# Fitting a minibinder to a MarR-type surface

The site on this target, an HTH marR-type domain-containing protein, mixes nonpolar side chains with charged and hydroxyl-bearing ones, mostly on helices. A binder has to cover the greasy patches without stripping water from polar groups and leaving them unpaired.

Target sequence: MLVKQQAVRPAGLTVAQYAALLVLNDHPGVSAAELARRCRVTPQTMTTILRNLEAADLIVRVPHEVHRNVLETRLTEAGRAAFEVADERASAVERRLADEFSAEERETLRALLARCSKVLTEQA

Starting minibinder, 70 residues: MNLSPETLFAILVLKYIEYRLAGVDRKKLRKIFYQTLVAMLANAGDEEKYKKFAREGIEELKELYREHQQ

In silico complex, binder last:
């Protein structure tokens, strides 16, 4: 858990903030309720996450053109830039792992990890 | 199954790495993984909810892997 947070913290993002930006990158304009559902947090938790992102100027919340009491959430240019930095840092460790091994070695390692998870599942 | 929170977290991480090595869509894997982590963190004080979200995340990773194999 701590190591994963460290991977995205140099961009100034918590794990929760990074997860929200991942969703907004793929689904711009979604509501806070939809973000909460996709991130599997309560609406109150998502409101706190979004307030912090808005205070950092990483998102904007804009009234829906038809249903003006509904707010759409979108990345700012700064938010997109912060997301890209965090996403690249999270990806770099994964790329080093992929580049270290041949395709055959990666399949062997995958099979060994599958055996590890099977053992853990059966160790109740 | 009566797996501990720590064991479920370990399985989640192992499945994430396993499927990354298998070439499953990196962005979809990362989205499921981090959404699952956020849900678990938000419920760190509620062991049953923590375990529920961990198990759901593990199953979603497995489902993505099954789609990849098709």
């Amino acid at each position: 858990m701590l190591v994963k947070q460290q991977a995205v913290r140099p961009a100034g993002l918590t794990v929760a903030q990074y997860a929200a930006l991942l969703v907004l990158n793929d689904h711009p304009g979604v509501s806070a309720a939809e973000l909460a559902r996709r991130c599997r947090v309560t609406p109150q938790t998502m409101t706190t996450i979004l307030r912090n992102l808005e205070a950092a100027d990483l998102i904007v919340r804009v009234p829906h053109e038809v249903h003006r009491n509904v707010l759409e959430t979108r990345l700012t240019e700064a938010g997109r830039a912060a997301f890209e930095v965090a996403d690249e840092r999270a990806s770099a460790v994964e790329r080093r792992l992929a580049d270290e091994f041949s395709a055959e070695e990666r399949e062997t390692l995958r099979a060994l990890l599958a055996r590890c998870s099977k053992v853990l599942t059966e160790q109740a | 199954m009566n797996l501990s929170p720590e064991t479920l977290f370990a399985i989640l991480v192992l499945k994430y790495i396993e499927y990354r090595l298998a070439g499953v869509d990196r962005k979809k894997l990362r989205k499921i993984f981090y959404q699952t982590l956020v849900a678990m963190l938000a419920n760190a004080g509620d062991e049953e909810k923590y375990k529920k979200f961990a198990r759901e995340g593990i199953e979603e990773l497995k489902e993505l892997y099954r789609e990849h194999q098709q």

Nothing here is assayed: all structures and effects on binding are predicted by a model. Each variant is made from, and compared with, the working design, meaning the best so far, and only improvements are carried forward. Target residues are labelled as such; all others are the binder's.

## Helices 1 and 2 and the amino terminus

Problem: What does Leu41Phe do in helix 2?

Solution: It is predicted to be tolerated, without benefit. Leu41 only grazes target Gln5, and the larger ring finds no lasting partner. Some contacts disappear elsewhere, including the hydrogen bond from Tyr16 to target Glu94, at no evident cost.

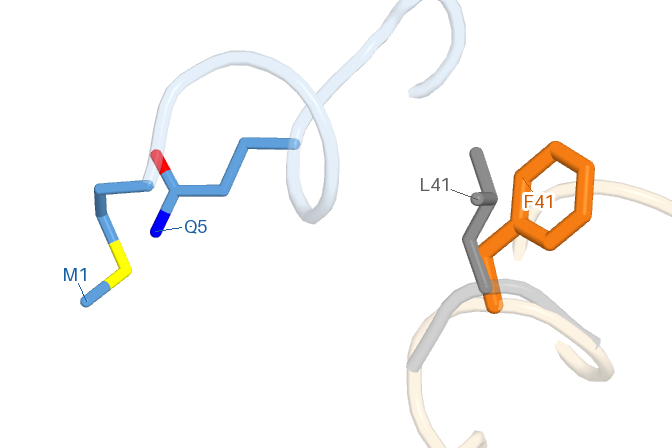
Leu41Phe near target Met1 and Gln5, with the old side chain gray, the new one orange and target residues blue. Dashes in these pictures mark polar contacts in a single prediction; some don't hold up in repeat predictions, and the text doesn't count them.

Problem: How does Met1Ser+Gln35Val, in the opening loop and helix 2, fare?

Solution: The modelled interface improves, and this becomes the working design. Position 1 stays marginal, while Val35 rests against target Cys39 as glutamine did. A compact nonpolar group may suit that cysteine better than an amide, but neither substitution is tested alone.

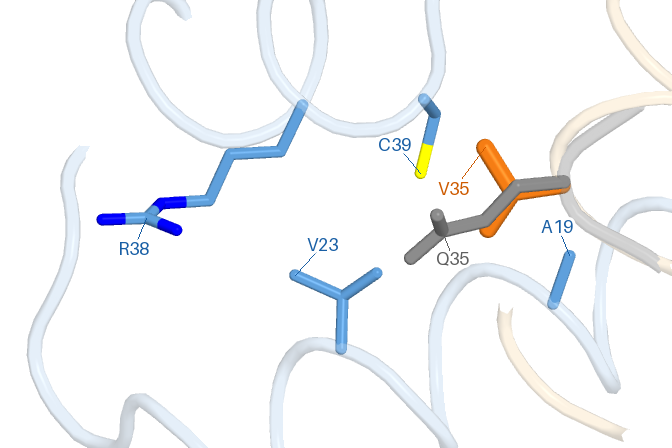
Gln35Val with target Ala19, Val23, Arg38 and Cys39.

Problem: What follows from Ala22Arg in helix 1?

Solution: The variant is a far poorer predicted binder. Ala22 lies against target Arg110, so arginine here brings two positive charges together. Glu18 also loses its packing and salt bridge with that target arginine, which probably compounds the repulsion.

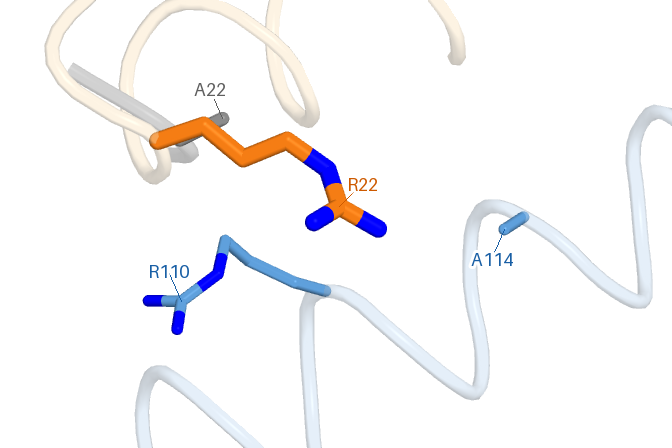
Ala22Arg with target Arg110 and Ala114.

## Around target Arg40 and Tyr18

Problem: Does Glu60Leu in helix 3 change predicted binding?

Solution: Hardly at all. The salt bridge from Glu60 to target Arg40 gives way to a glancing contact. The ion pair may be worth little, as is common where water competes for both charges.

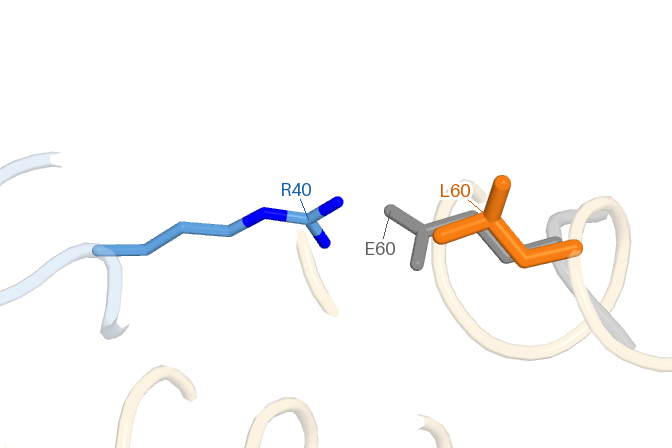
Glu60Leu beside target Arg40.

Problem: What is the effect of Arg30His in helix 2?

Solution: The modelled interface holds level. Arg30 forms salt bridges with target Asp87 and Glu94. Histidine gives these up but hydrogen-bonds to target Tyr18 and sits against target Ala90 and Ser91, which may compensate.

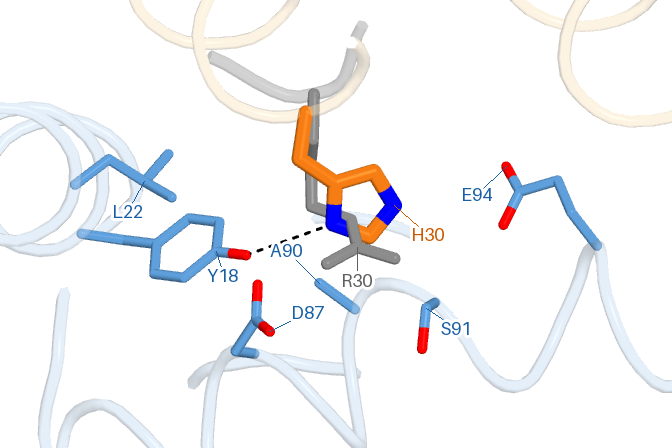
Arg30His among target Tyr18, Asp87, Ala90, Ser91 and Glu94.

Problem: How does Ala39Gln in helix 2 compare?

Solution: It is predicted to impair binding. Glutamine keeps alanine's contact with target Arg40 and adds a hydrogen bond to its backbone, so the contacts do not explain the loss. Fitting a longer polar side chain against this loop may cost more than the bond returns.

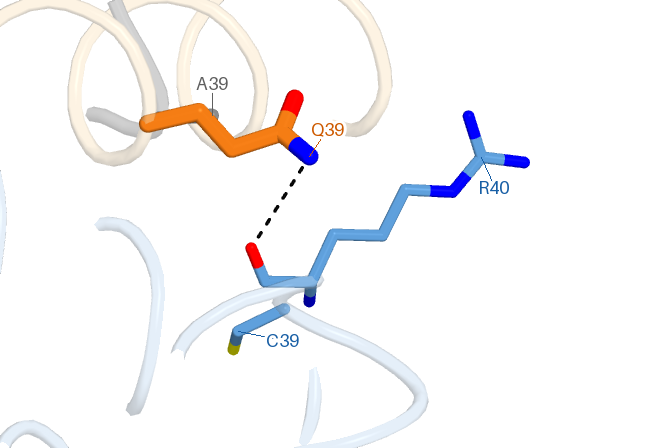
Ala39Gln beside target Cys39 and Arg40.

Problem: What happens with Glu60Tyr?

Solution: Predicted binding stays about the same. Tyrosine leans on target Arg40 in place of the salt bridge. As with leucine, the negative charge at this position appears dispensable.

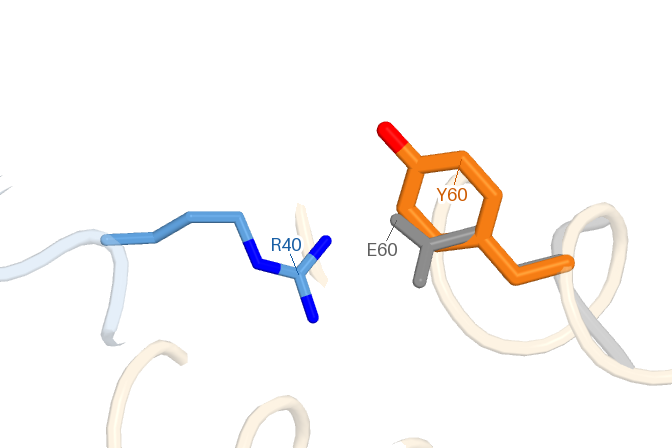
Glu60Tyr beside target Arg40.

Problem: What does Ala22Leu+Ala39Gln do?

Solution: The modelled interface deteriorates sharply. Leu22 still touches target Arg110 and Gln39 again bonds to the backbone of target Arg40, but Phe53 loses its contact with the latter. The loss exceeds that from Ala39Gln alone, suggesting that leucine adds harm, at least in this pairing.

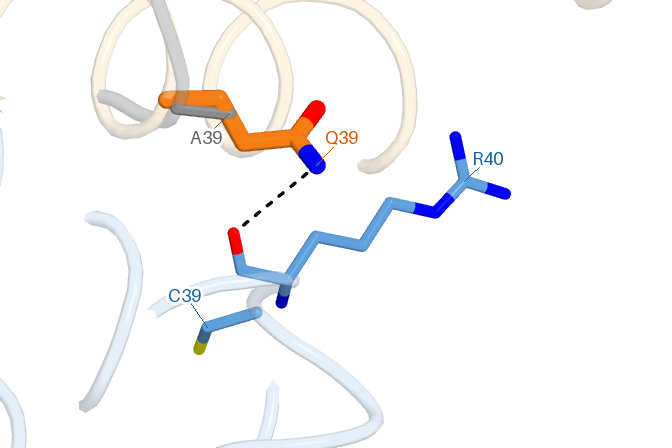
Ala39Gln, from the paired variant, with target Cys39 and Arg40.

## Side-chain packing along the helices

Problem: How does Ala10Met in helix 1 fare?

Solution: It is predicted to be neutral. Methionine settles against target Leu120, which alanine scarcely reaches. Thr7 and Ile11 already cover that leucine, perhaps leaving little to gain.

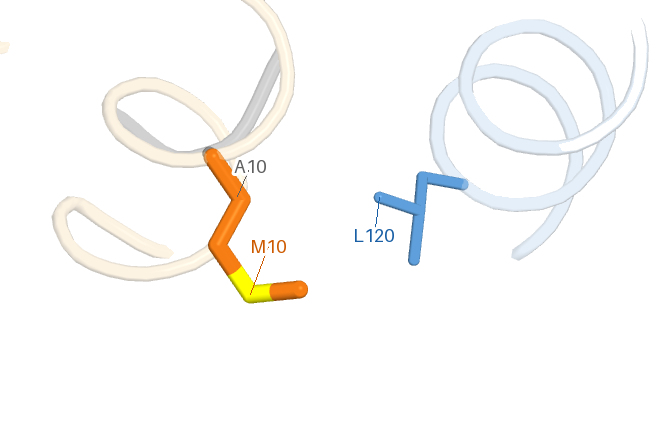
Ala10Met beside target Leu120.

Problem: What follows from Tyr34Gly+Ala39Asp, both in helix 2?

Solution: The pair is predicted to be severely damaging. In the working design, Tyr34 meets target Tyr18 and Ala39 meets target Arg40; the variant cannot be placed reliably, so its contacts are unknown. Glycine removes an aromatic surface, and both new residues favor helices less, but the blame cannot be apportioned.

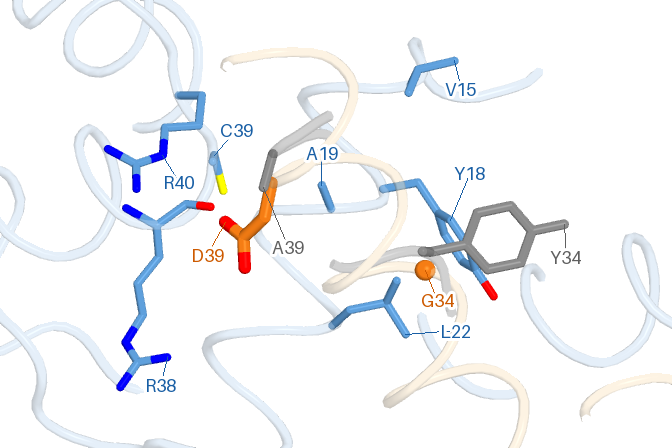
Tyr34Gly+Ala39Asp with target Val15, Tyr18, Leu22 and Arg40.

Problem: What is the effect of Ile17Ala+Ala22Gln in helix 1?

Solution: The variant is an equivalent predicted binder. Ala17 loses most of isoleucine's contact with target Leu113, while Gln22 stays against target Arg110 and hydrogen-bonds to target Glu107. A loss and a gain may cancel, or both may be small. Either way, size alone seems not to govern position 22.

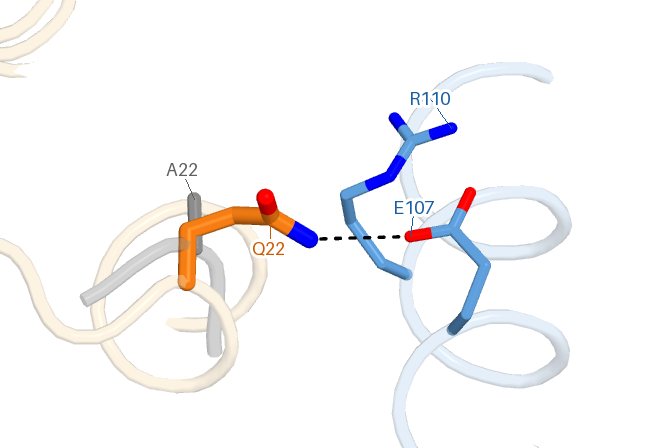
Ala22Gln with target Glu107 and Arg110.

Problem: How does Arg26Lys+Phe53Asp, in helices 2 and 3, compare?

Solution: The pair is predicted to be tolerated. Position 26 trades a faint contact with target Glu94 for one with target Ser91, and Asp53 only brushes target Arg40, where the ring lay against it. Both positions appear peripheral.

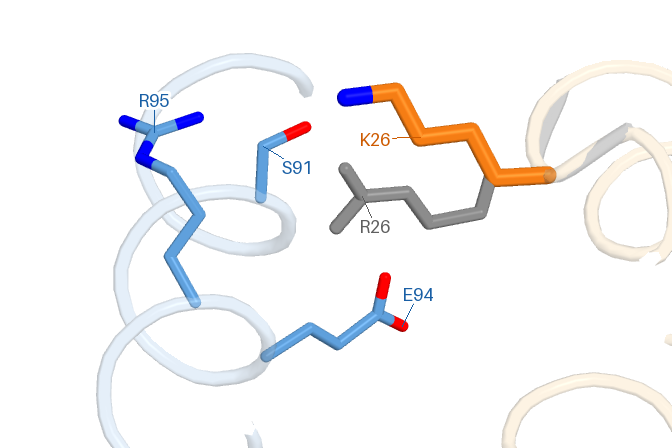
Arg26Lys near target Ser91, Glu94 and Arg95.

Problem: What happens with Val38Met in helix 2?

Solution: It is predicted to improve binding and joins the working design. Valine touches target Val15, Ala16 and Ala19. Methionine keeps the alanines and extends to target Cys39, Val41 and Ile49, while Leu41 takes over target Val15. The longer, flexible side chain probably fills nonpolar space beyond valine's reach.

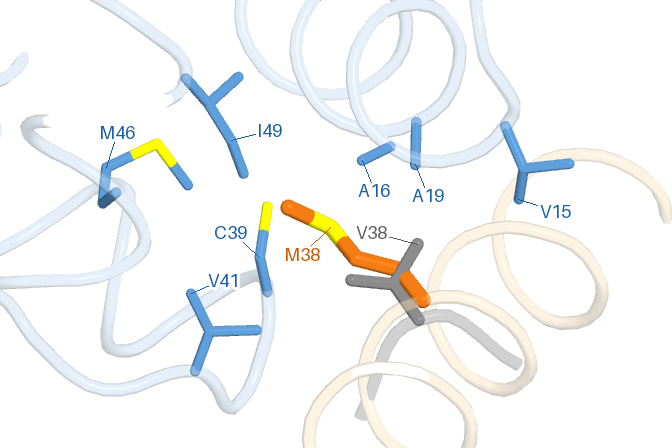
Val38Met among target Val15, Ala16, Ala19, Cys39, Val41 and Ile49.

## Helix 1 and the loop before it

Problem: What does Lys15Asn do in helix 1?

Solution: It is predicted to impair binding greatly. Lys15 hydrogen-bonds to target Ser117, whereas the shorter asparagine has no stable partner. The binder shifts, with Thr7 and Ile11 leaving target Leu120, which suggests that lysine helps hold this helix in register.

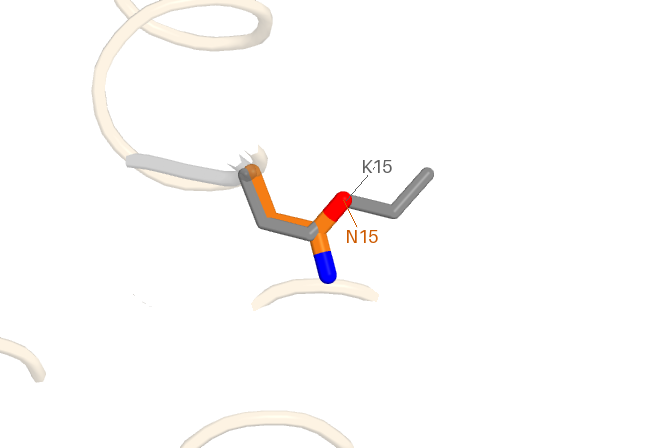
Lys15Asn, with the old binder laid onto the new pose and no target residue near enough to draw.

Problem: How does Asn2Gln in the opening loop fare?

Solution: Predicted binding is essentially unchanged. Either amide merely skims target Ala124, so the extra methylene seems to have nothing to act on.

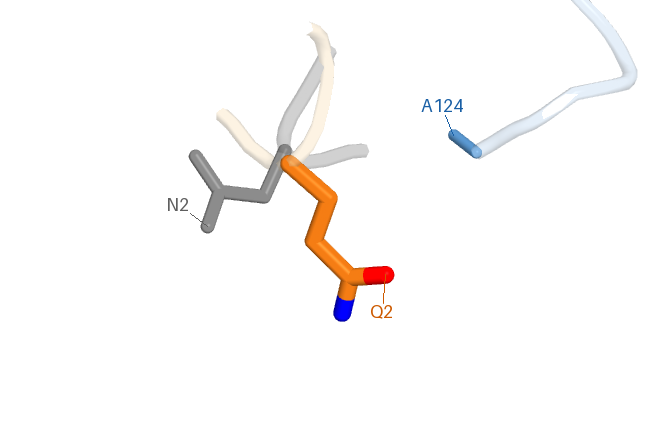
Asn2Gln near target Ala124.

Problem: What follows from Glu18Phe in helix 1?

Solution: The modelled interface deteriorates greatly. Glu18 forms a salt bridge with target Arg110 and touches target Ala114; phenylalanine instead lies against target Arg106, Leu109 and Leu113. Thr7, Ile11 and Leu14 each lose a contact as packing rearranges. The new contacts apparently cannot replace a charge pair that helps position the helix.

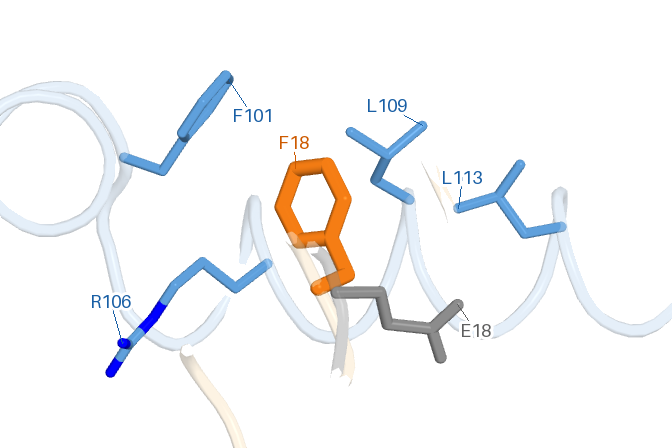
Glu18Phe with target Phe101, Arg106, Leu109 and Leu113, the old binder laid onto the new pose.

## Around target Glu94

Problem: What is the effect of Arg30Phe in helix 2?

Solution: The variant is a poorer predicted binder. The ring keeps contact with target Tyr18 but loses the salt bridges to target Asp87 and Glu94 and the hydrogen bond to target Ser91, although Arg26 picks up some of these partners. Since histidine is tolerated in an earlier working design, the need may be for hydrogen bonding more than for charge.

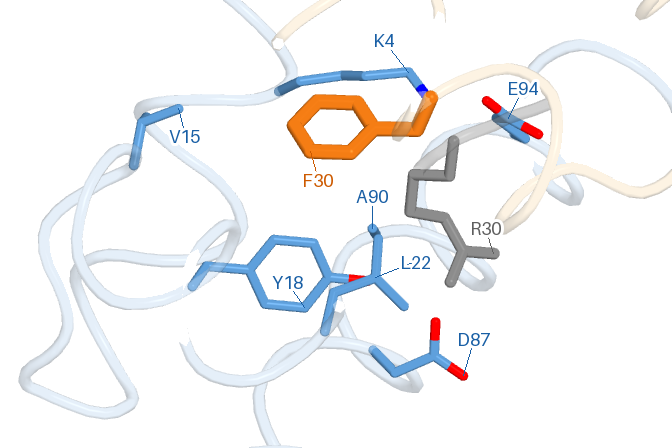
Arg30Phe among target Tyr18, Asp87, Ala90 and Glu94.

Problem: What does Arg20Ile do in helix 1?

Solution: It is predicted to be advantageous and is carried forward. Arg20 lies against target Glu94, by now without the salt bridge it has in the starting design, and isoleucine preserves that contact. Tyr16 gains packing against the same glutamate and Leu21 against target Phe101, while Arg30 and Lys31 each lose a contact. A shorter nonpolar side chain may let its neighbors settle closer.

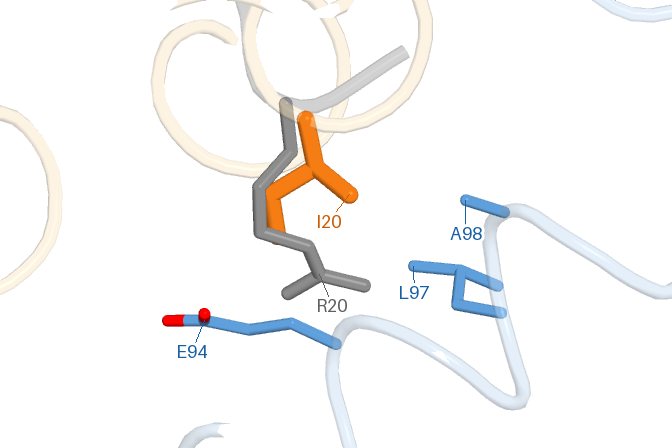
Arg20Ile with target Glu94, Leu97 and Ala98.

## The whole interface

The best design carries Met1Ser+Arg20Ile+Gln35Val+Val38Met and is a far better predicted binder than the start.

Its sequence: SNLSPETLFAILVLKYIEYILAGVDRKKLRKIFYVTLMAMLANAGDEEKYKKFAREGIEELKELYREHQQ

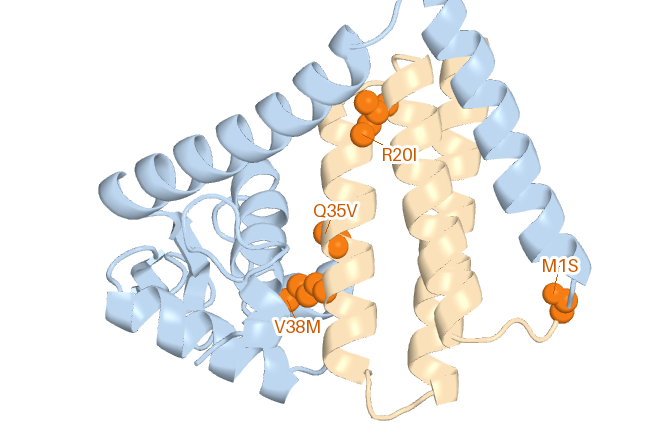
The final complex, with the target pale blue, the binder pale orange and side chains that differ from the start as orange spheres.

On helix 1, the predictions favor polar anchors amid nonpolar packing: Lys15 reaching target Ser117 and acidic Glu18 paired with target Arg110, alongside Ile11, Leu14 and Leu21. Isoleucine is preferred to arginine at position 20.

On helix 2, they favor a long nonpolar side chain at 38, one that can hydrogen-bond at 30, and small alanine at 39. Valine at 35 and tyrosine at 34 are supported only by paired substitutions. Positions 2, 10, 26, 41, 53 and 60 appear indifferent to the changes tried.

The predictions argue against shortening Lys15 to asparagine, replacing Glu18 or Arg30 with phenylalanine, and putting glutamine at 39. At position 22, beside target Arg110, they accept alanine and apparently glutamine, but disfavor arginine and probably leucine.